Side-chain substitutions in a minibinder against RimM

The site on the PRC barrel domain of the ribosome maturation factor RimM from Acidiphilium cryptum poses a mixed chemical problem. Nonpolar side chains lie among charged groups and open stretches of backbone, so a binder must cover greasy surface without leaving polar atoms unpaired.

Target sequence: EDEFYFADLIGLHAVGPDGAALGTIRAVHDFGAGASIELSDGSLLPFTRAVVPEIDLPGGRAVVVRPVEVE

Starting minibinder, 89 residues: DIKVLLVGNKVLLAMKDKKGNLFYIIVRLNKDSEKLKKLTIKTTYKLFKKGTSFSKLERKVKKKAKKIDPSVDLIINVYKVDEDDEERN

All structures here are models, and every effect on binding is predicted rather than measured. Each mutant is made from and compared with the reference, the best design up to that point.

1. L5→T + L12→W ranks far lower than the starting design. The two leucines, on the binder's first and second strands, share target F31, with L5 also meeting target H29 and L12 target L44. The mutant cannot be placed reliably, and the effects of shrinking one side chain and enlarging the other cannot be separated.

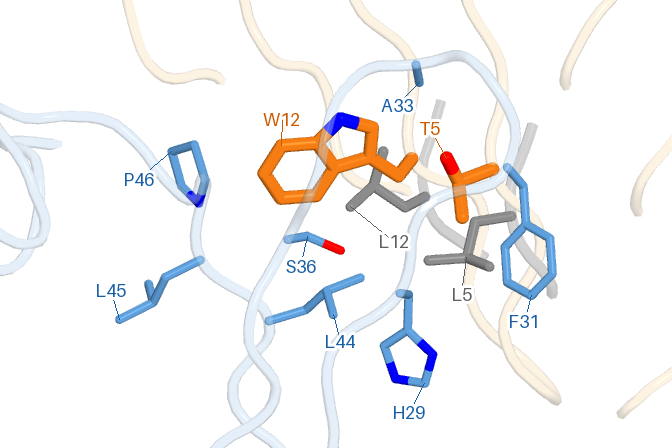
L5→T and L12→W near target H29, F31 and L44, with old side chains gray, new ones orange and target residues blue. Dashes in these pictures mark polar contacts in a single prediction; a bond that most other predictions lack is treated as absent in the text.

2. R88→K is computed to be strongly unfavorable. In the binder's tail, arginine lies against target F47, T48, R49, V52 and I55 and hydrogen-bonds to the backbone of V52 and P53. Lysine keeps the charge but yields no dependable pose, perhaps because it cannot reproduce arginine's spread of hydrogen bonds.

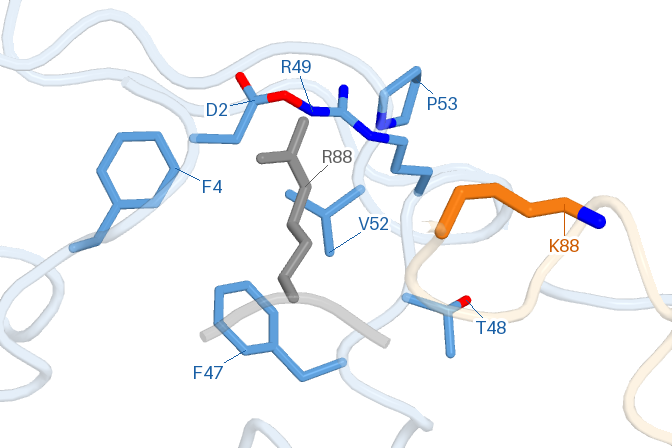
R88→K laid onto the earlier pose, beside target F47, V52 and P53.

3. E86→I comes out far ahead in the prediction and becomes the reference. This tail residue gives up a salt bridge and a backbone hydrogen bond with target R49, and isoleucine rests on target G34 instead. Binder D85 takes over the backbone pairing with R49, so the benefit may come from a realigned tail more than from the new nonpolar contact.

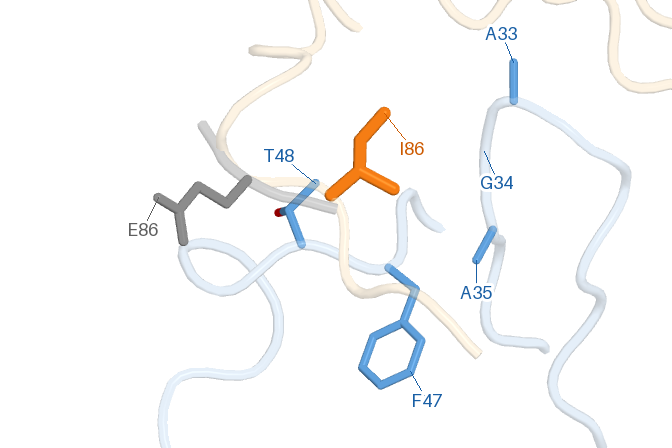
E86→I near target G34 and F47, with the old binder laid onto the new pose.

4. D85→T ranks far lower. Aspartate sits against target T48 and R49 and bonds to the backbone of R49 and A50, whereas threonine finds no lasting contact. Binder E87 also loses its backbone bond to target F47, suggesting that position 85 keeps the tail aligned.

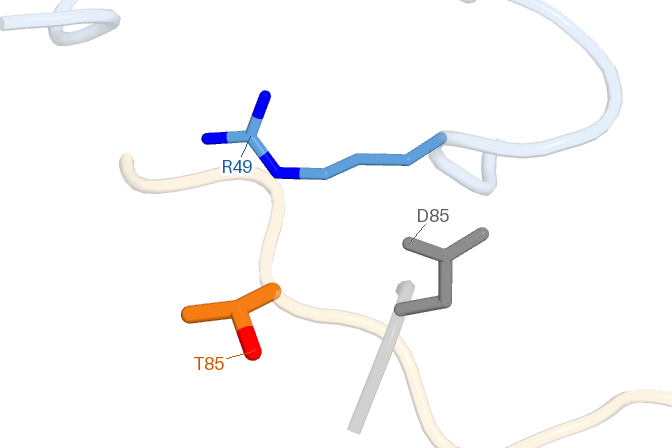
D85→T near target R49, with the old binder laid onto the new pose.

5. D85→I falls far behind in the prediction. Isoleucine only grazes target A33 to A35, F47 and T48, and the pairing with target R49 passes to binder D84. An uncharged, beta-branched residue appears to let the tail slip.

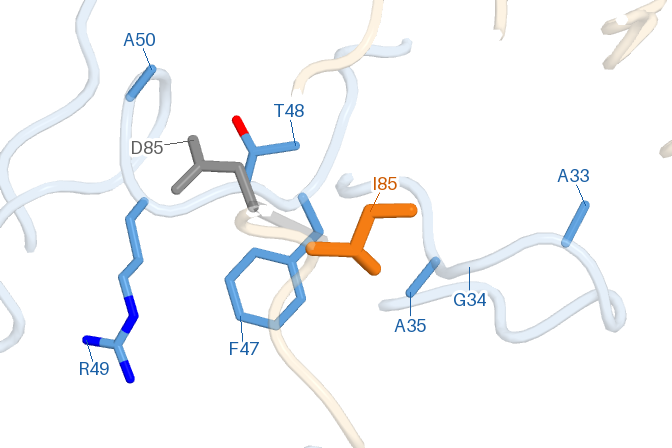
D85→I among target A33 to A35 and F47 to A50.

6. Y79→R is computed to be highly unfavorable. Tyrosine on the binder's fourth strand nestles against target L45, P46, P67 and E69, while the arginine mutant has no trustworthy placement. A flexible, charged chain probably replaces a ring poorly on this largely nonpolar patch.

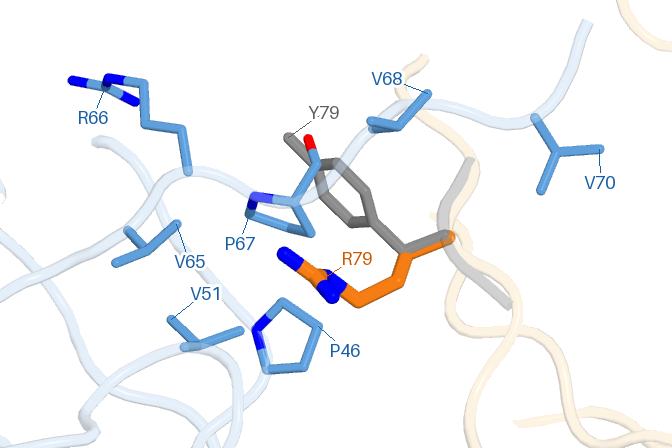
Y79→R laid onto the earlier pose, near target P46 and P67.

7. E87→Q ranks about level with the reference and is not kept. Both tail residues pair with the backbone of target F47; glutamine leaves target F6 and adds bonds to the backbone of target T48 and V52. The negative charge seems dispensable here.

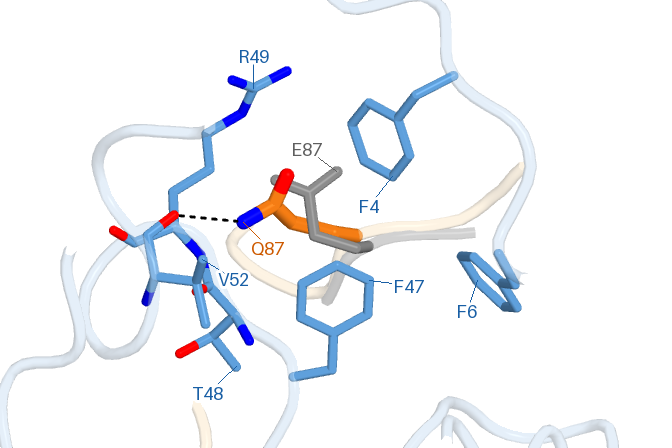
E87→Q beside target F6, F47, T48 and V52.

8. L5→T comes out far behind in the prediction. Leucine covers target H29 and F31, which the shorter, more polar threonine scarcely reaches. This substitution is therefore costly alone, though the part played by tryptophan in the first mutant remains unknown.

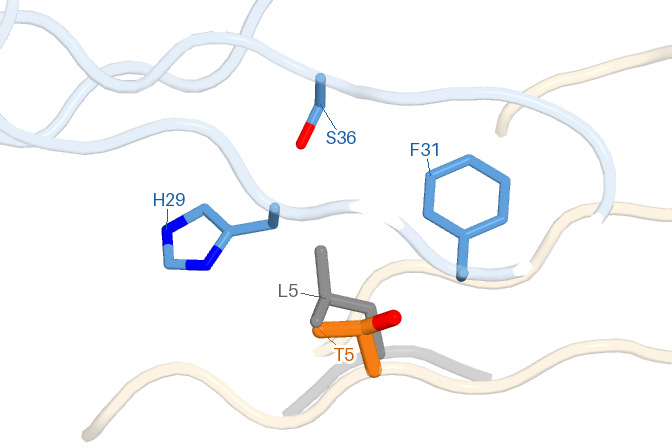
L5→T beside target H29 and F31.

9. I26→F ranks higher and is carried forward. On the binder's third strand, isoleucine touches only target L44; phenylalanine keeps that contact and extends to target F31, S36, L45 and P46. The ring plausibly fills space left open over this mostly hydrophobic surface.

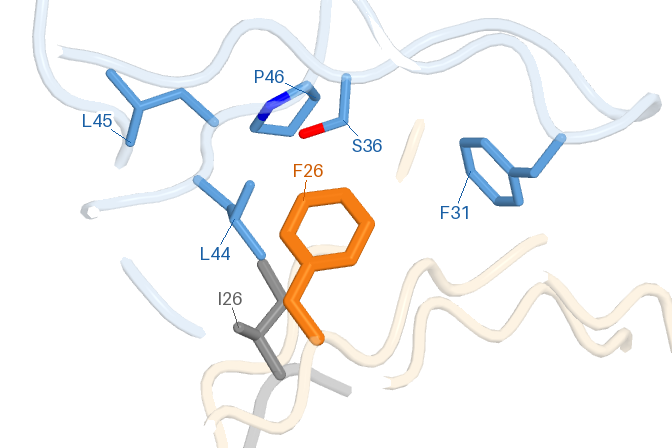
I26→F with target F31, S36 and L44 to P46.

10. L5→W is computed to be unfavorable. Tryptophan stays on target F31 but loses leucine's contact with target H29. Together with the threonine result, this suggests a need for a medium-sized nonpolar side chain.

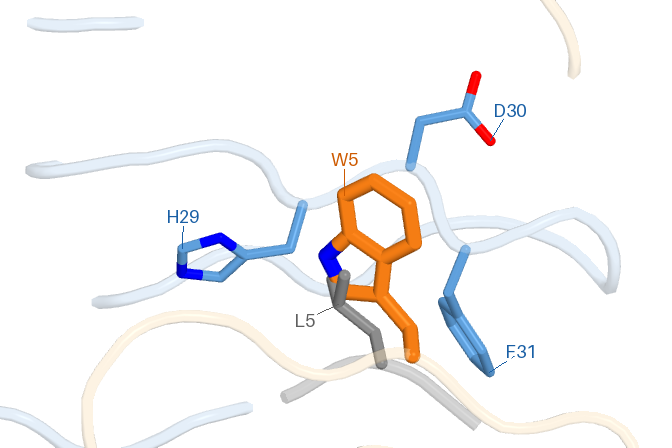
L5→W next to target H29, D30 and F31.

11. V78→Y ranks much lower. This fourth-strand position retains its backbone bond to target V70, and tyrosine adds packing there, while neighboring binder Y79 loses touch with target E69. These modest changes do not readily explain so large a drop.

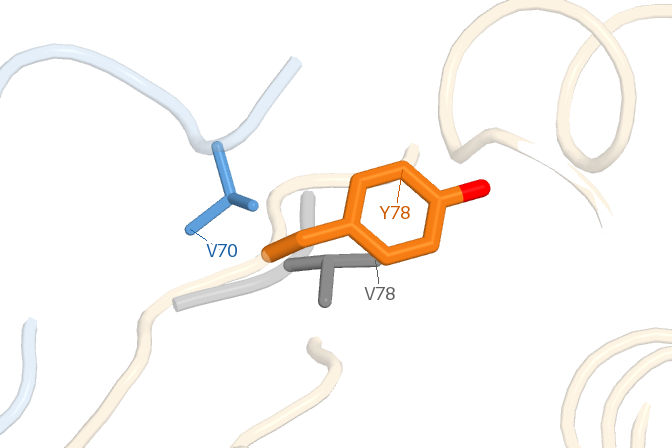
V78→Y beside target V70.

12. D85→E leaves the prediction essentially unchanged, and aspartate stays. Glutamate packs less against the target but preserves the bonds to the backbone of target R49 and A50. Threonine and isoleucine lose them, so an acidic residue that maintains these bonds may be what matters.

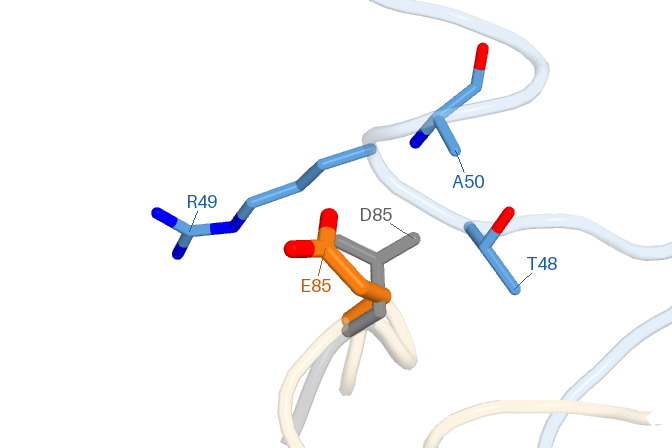
D85→E alongside target T48, R49 and A50.

13. Y24→F + N89→Q comes out ahead in the prediction, and both substitutions enter the reference. Without its hydroxyl, the third-strand ring trades a hydrogen bond to target A33 for packing against it, still touching target F31 and P46. At the binder's end, glutamine keeps the contact with target Y5 and adds packing and a hydrogen bond to the backbone at target F6. Binder R88 also gains bonds to the backbone of target G32 and A33. Neither substitution can be credited alone.

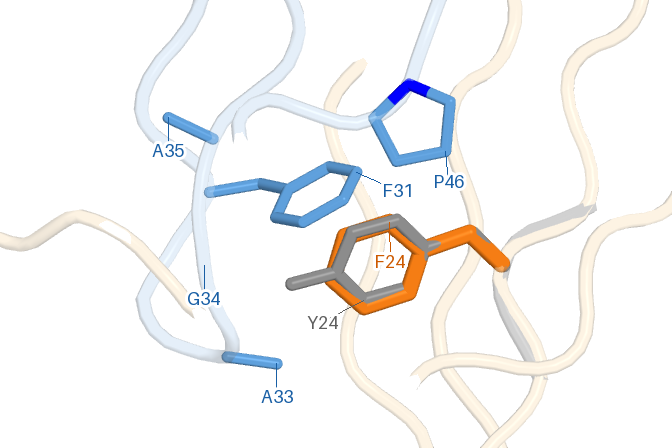
Y24→F near target F31, A33 and P46.

14. Y79→M is computed to be very unfavorable. Tyrosine lies against target P46, P67 and E69, and with methionine no reliable complex emerges. Since arginine behaves similarly, the site seems to need tyrosine's shape or hydroxyl beyond simple hydrophobicity.

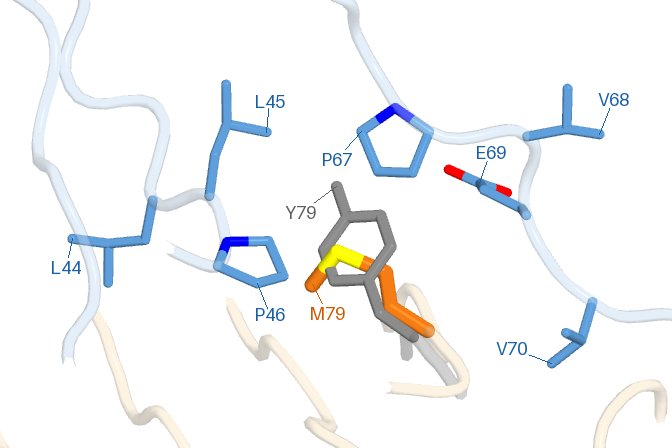
Y79→M near target P46, P67 and E69.

15. R88→M ranks lower. Arginine now bonds to the backbone of target G32 and A33, while methionine merely brushes target F6 and G34. As with lysine in the earlier tail arrangement, losing the guanidinium group is a likely cause.

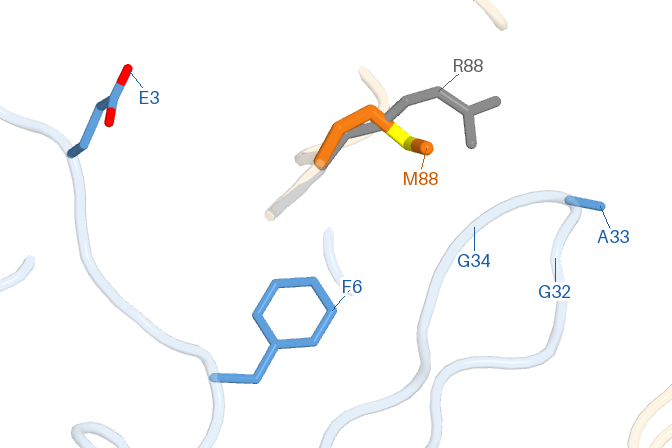
R88→M near target F6 and G32 to G34.

16. L12→V comes out behind in the prediction. Leucine spans target H29, F31 and L44, but valine reaches only F31. It is probably too short to bridge the patch.

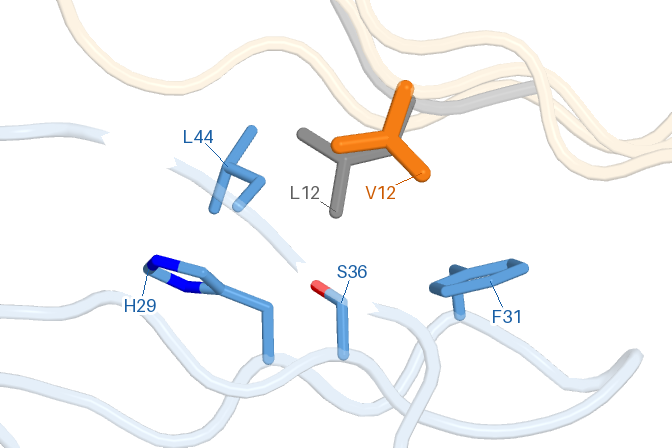
L12→V with target H29, F31 and L44.

17. N77→Y ranks far lower. Asparagine on the fourth strand hydrogen-bonds to target E69, whereas tyrosine lies against target L44 instead. The new packing apparently does not repay the lost polar contact.

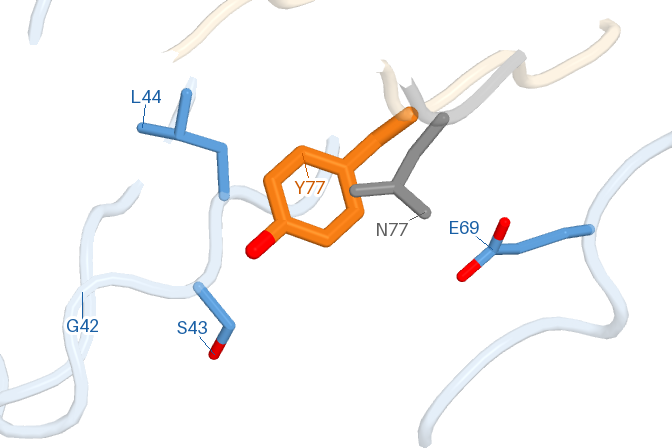
N77→Y near target L44 and E69.

18. F24→W + D85→V is computed to be strongly unfavorable. The binder shifts on the target, with tryptophan leaving target A33 and adding target S36 and L45. Valine loses the bonds to target R49 and A50 and only skims target F47. The earlier beta-branched substitutions at 85 make valine a suspect, but neither change is isolated.

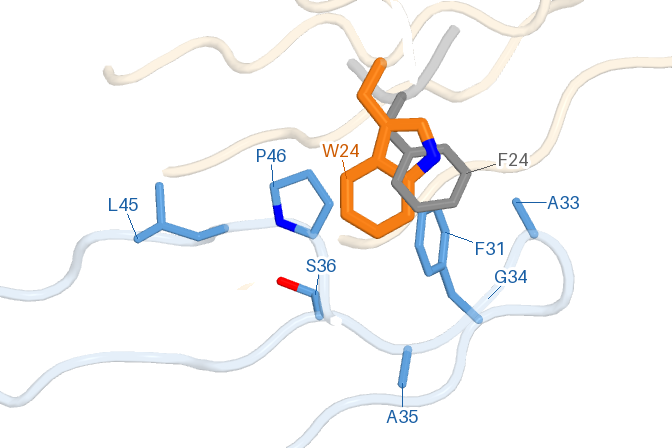
F24→W among target F31, A33, S36, L45 and P46.

The best design is mutant 13, which carries Y24→F + I26→F + E86→I + N89→Q and ranks far higher than the start in the prediction.

Final sequence: DIKVLLVGNKVLLAMKDKKGNLFFIFVRLNKDSEKLKKLTIKTTYKLFKKGTSFSKLERKVKKKAKKIDPSVDLIINVYKVDEDDIERQ

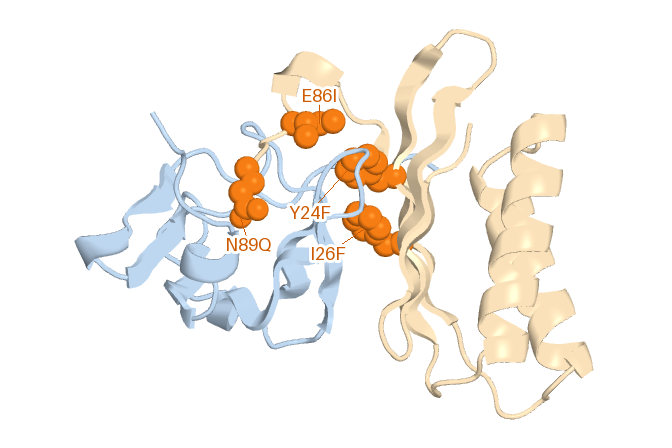
The whole final complex, with the target pale blue, the binder pale orange and side chains that differ from the start as orange spheres.

The predictions favor a closely fitted nonpolar sheet face over target H29, F31, L44 and P46. On the binder, that means leucines at 5 and 12, phenylalanine at 26, and a ring at 24, where phenylalanine is supported only together with Q89. Along target P67 to V70, they favor the binder's hydrogen-bonding N77, compact V78 and aromatic Y79.

In the binder's tail, the models favor hydrogen bonds to the target backbone, with aspartate or glutamate at 85, glutamate or glutamine at 87 and arginine at 88. Isoleucine is preferred at 86, even over a glutamate that forms a salt bridge. The substitutions to avoid, as predicted, are shorter side chains at 5 or 12, bulky rings at 5, 77 or 78, flexible chains in place of Y79, beta-branched residues at 85, and lysine or methionine at 88.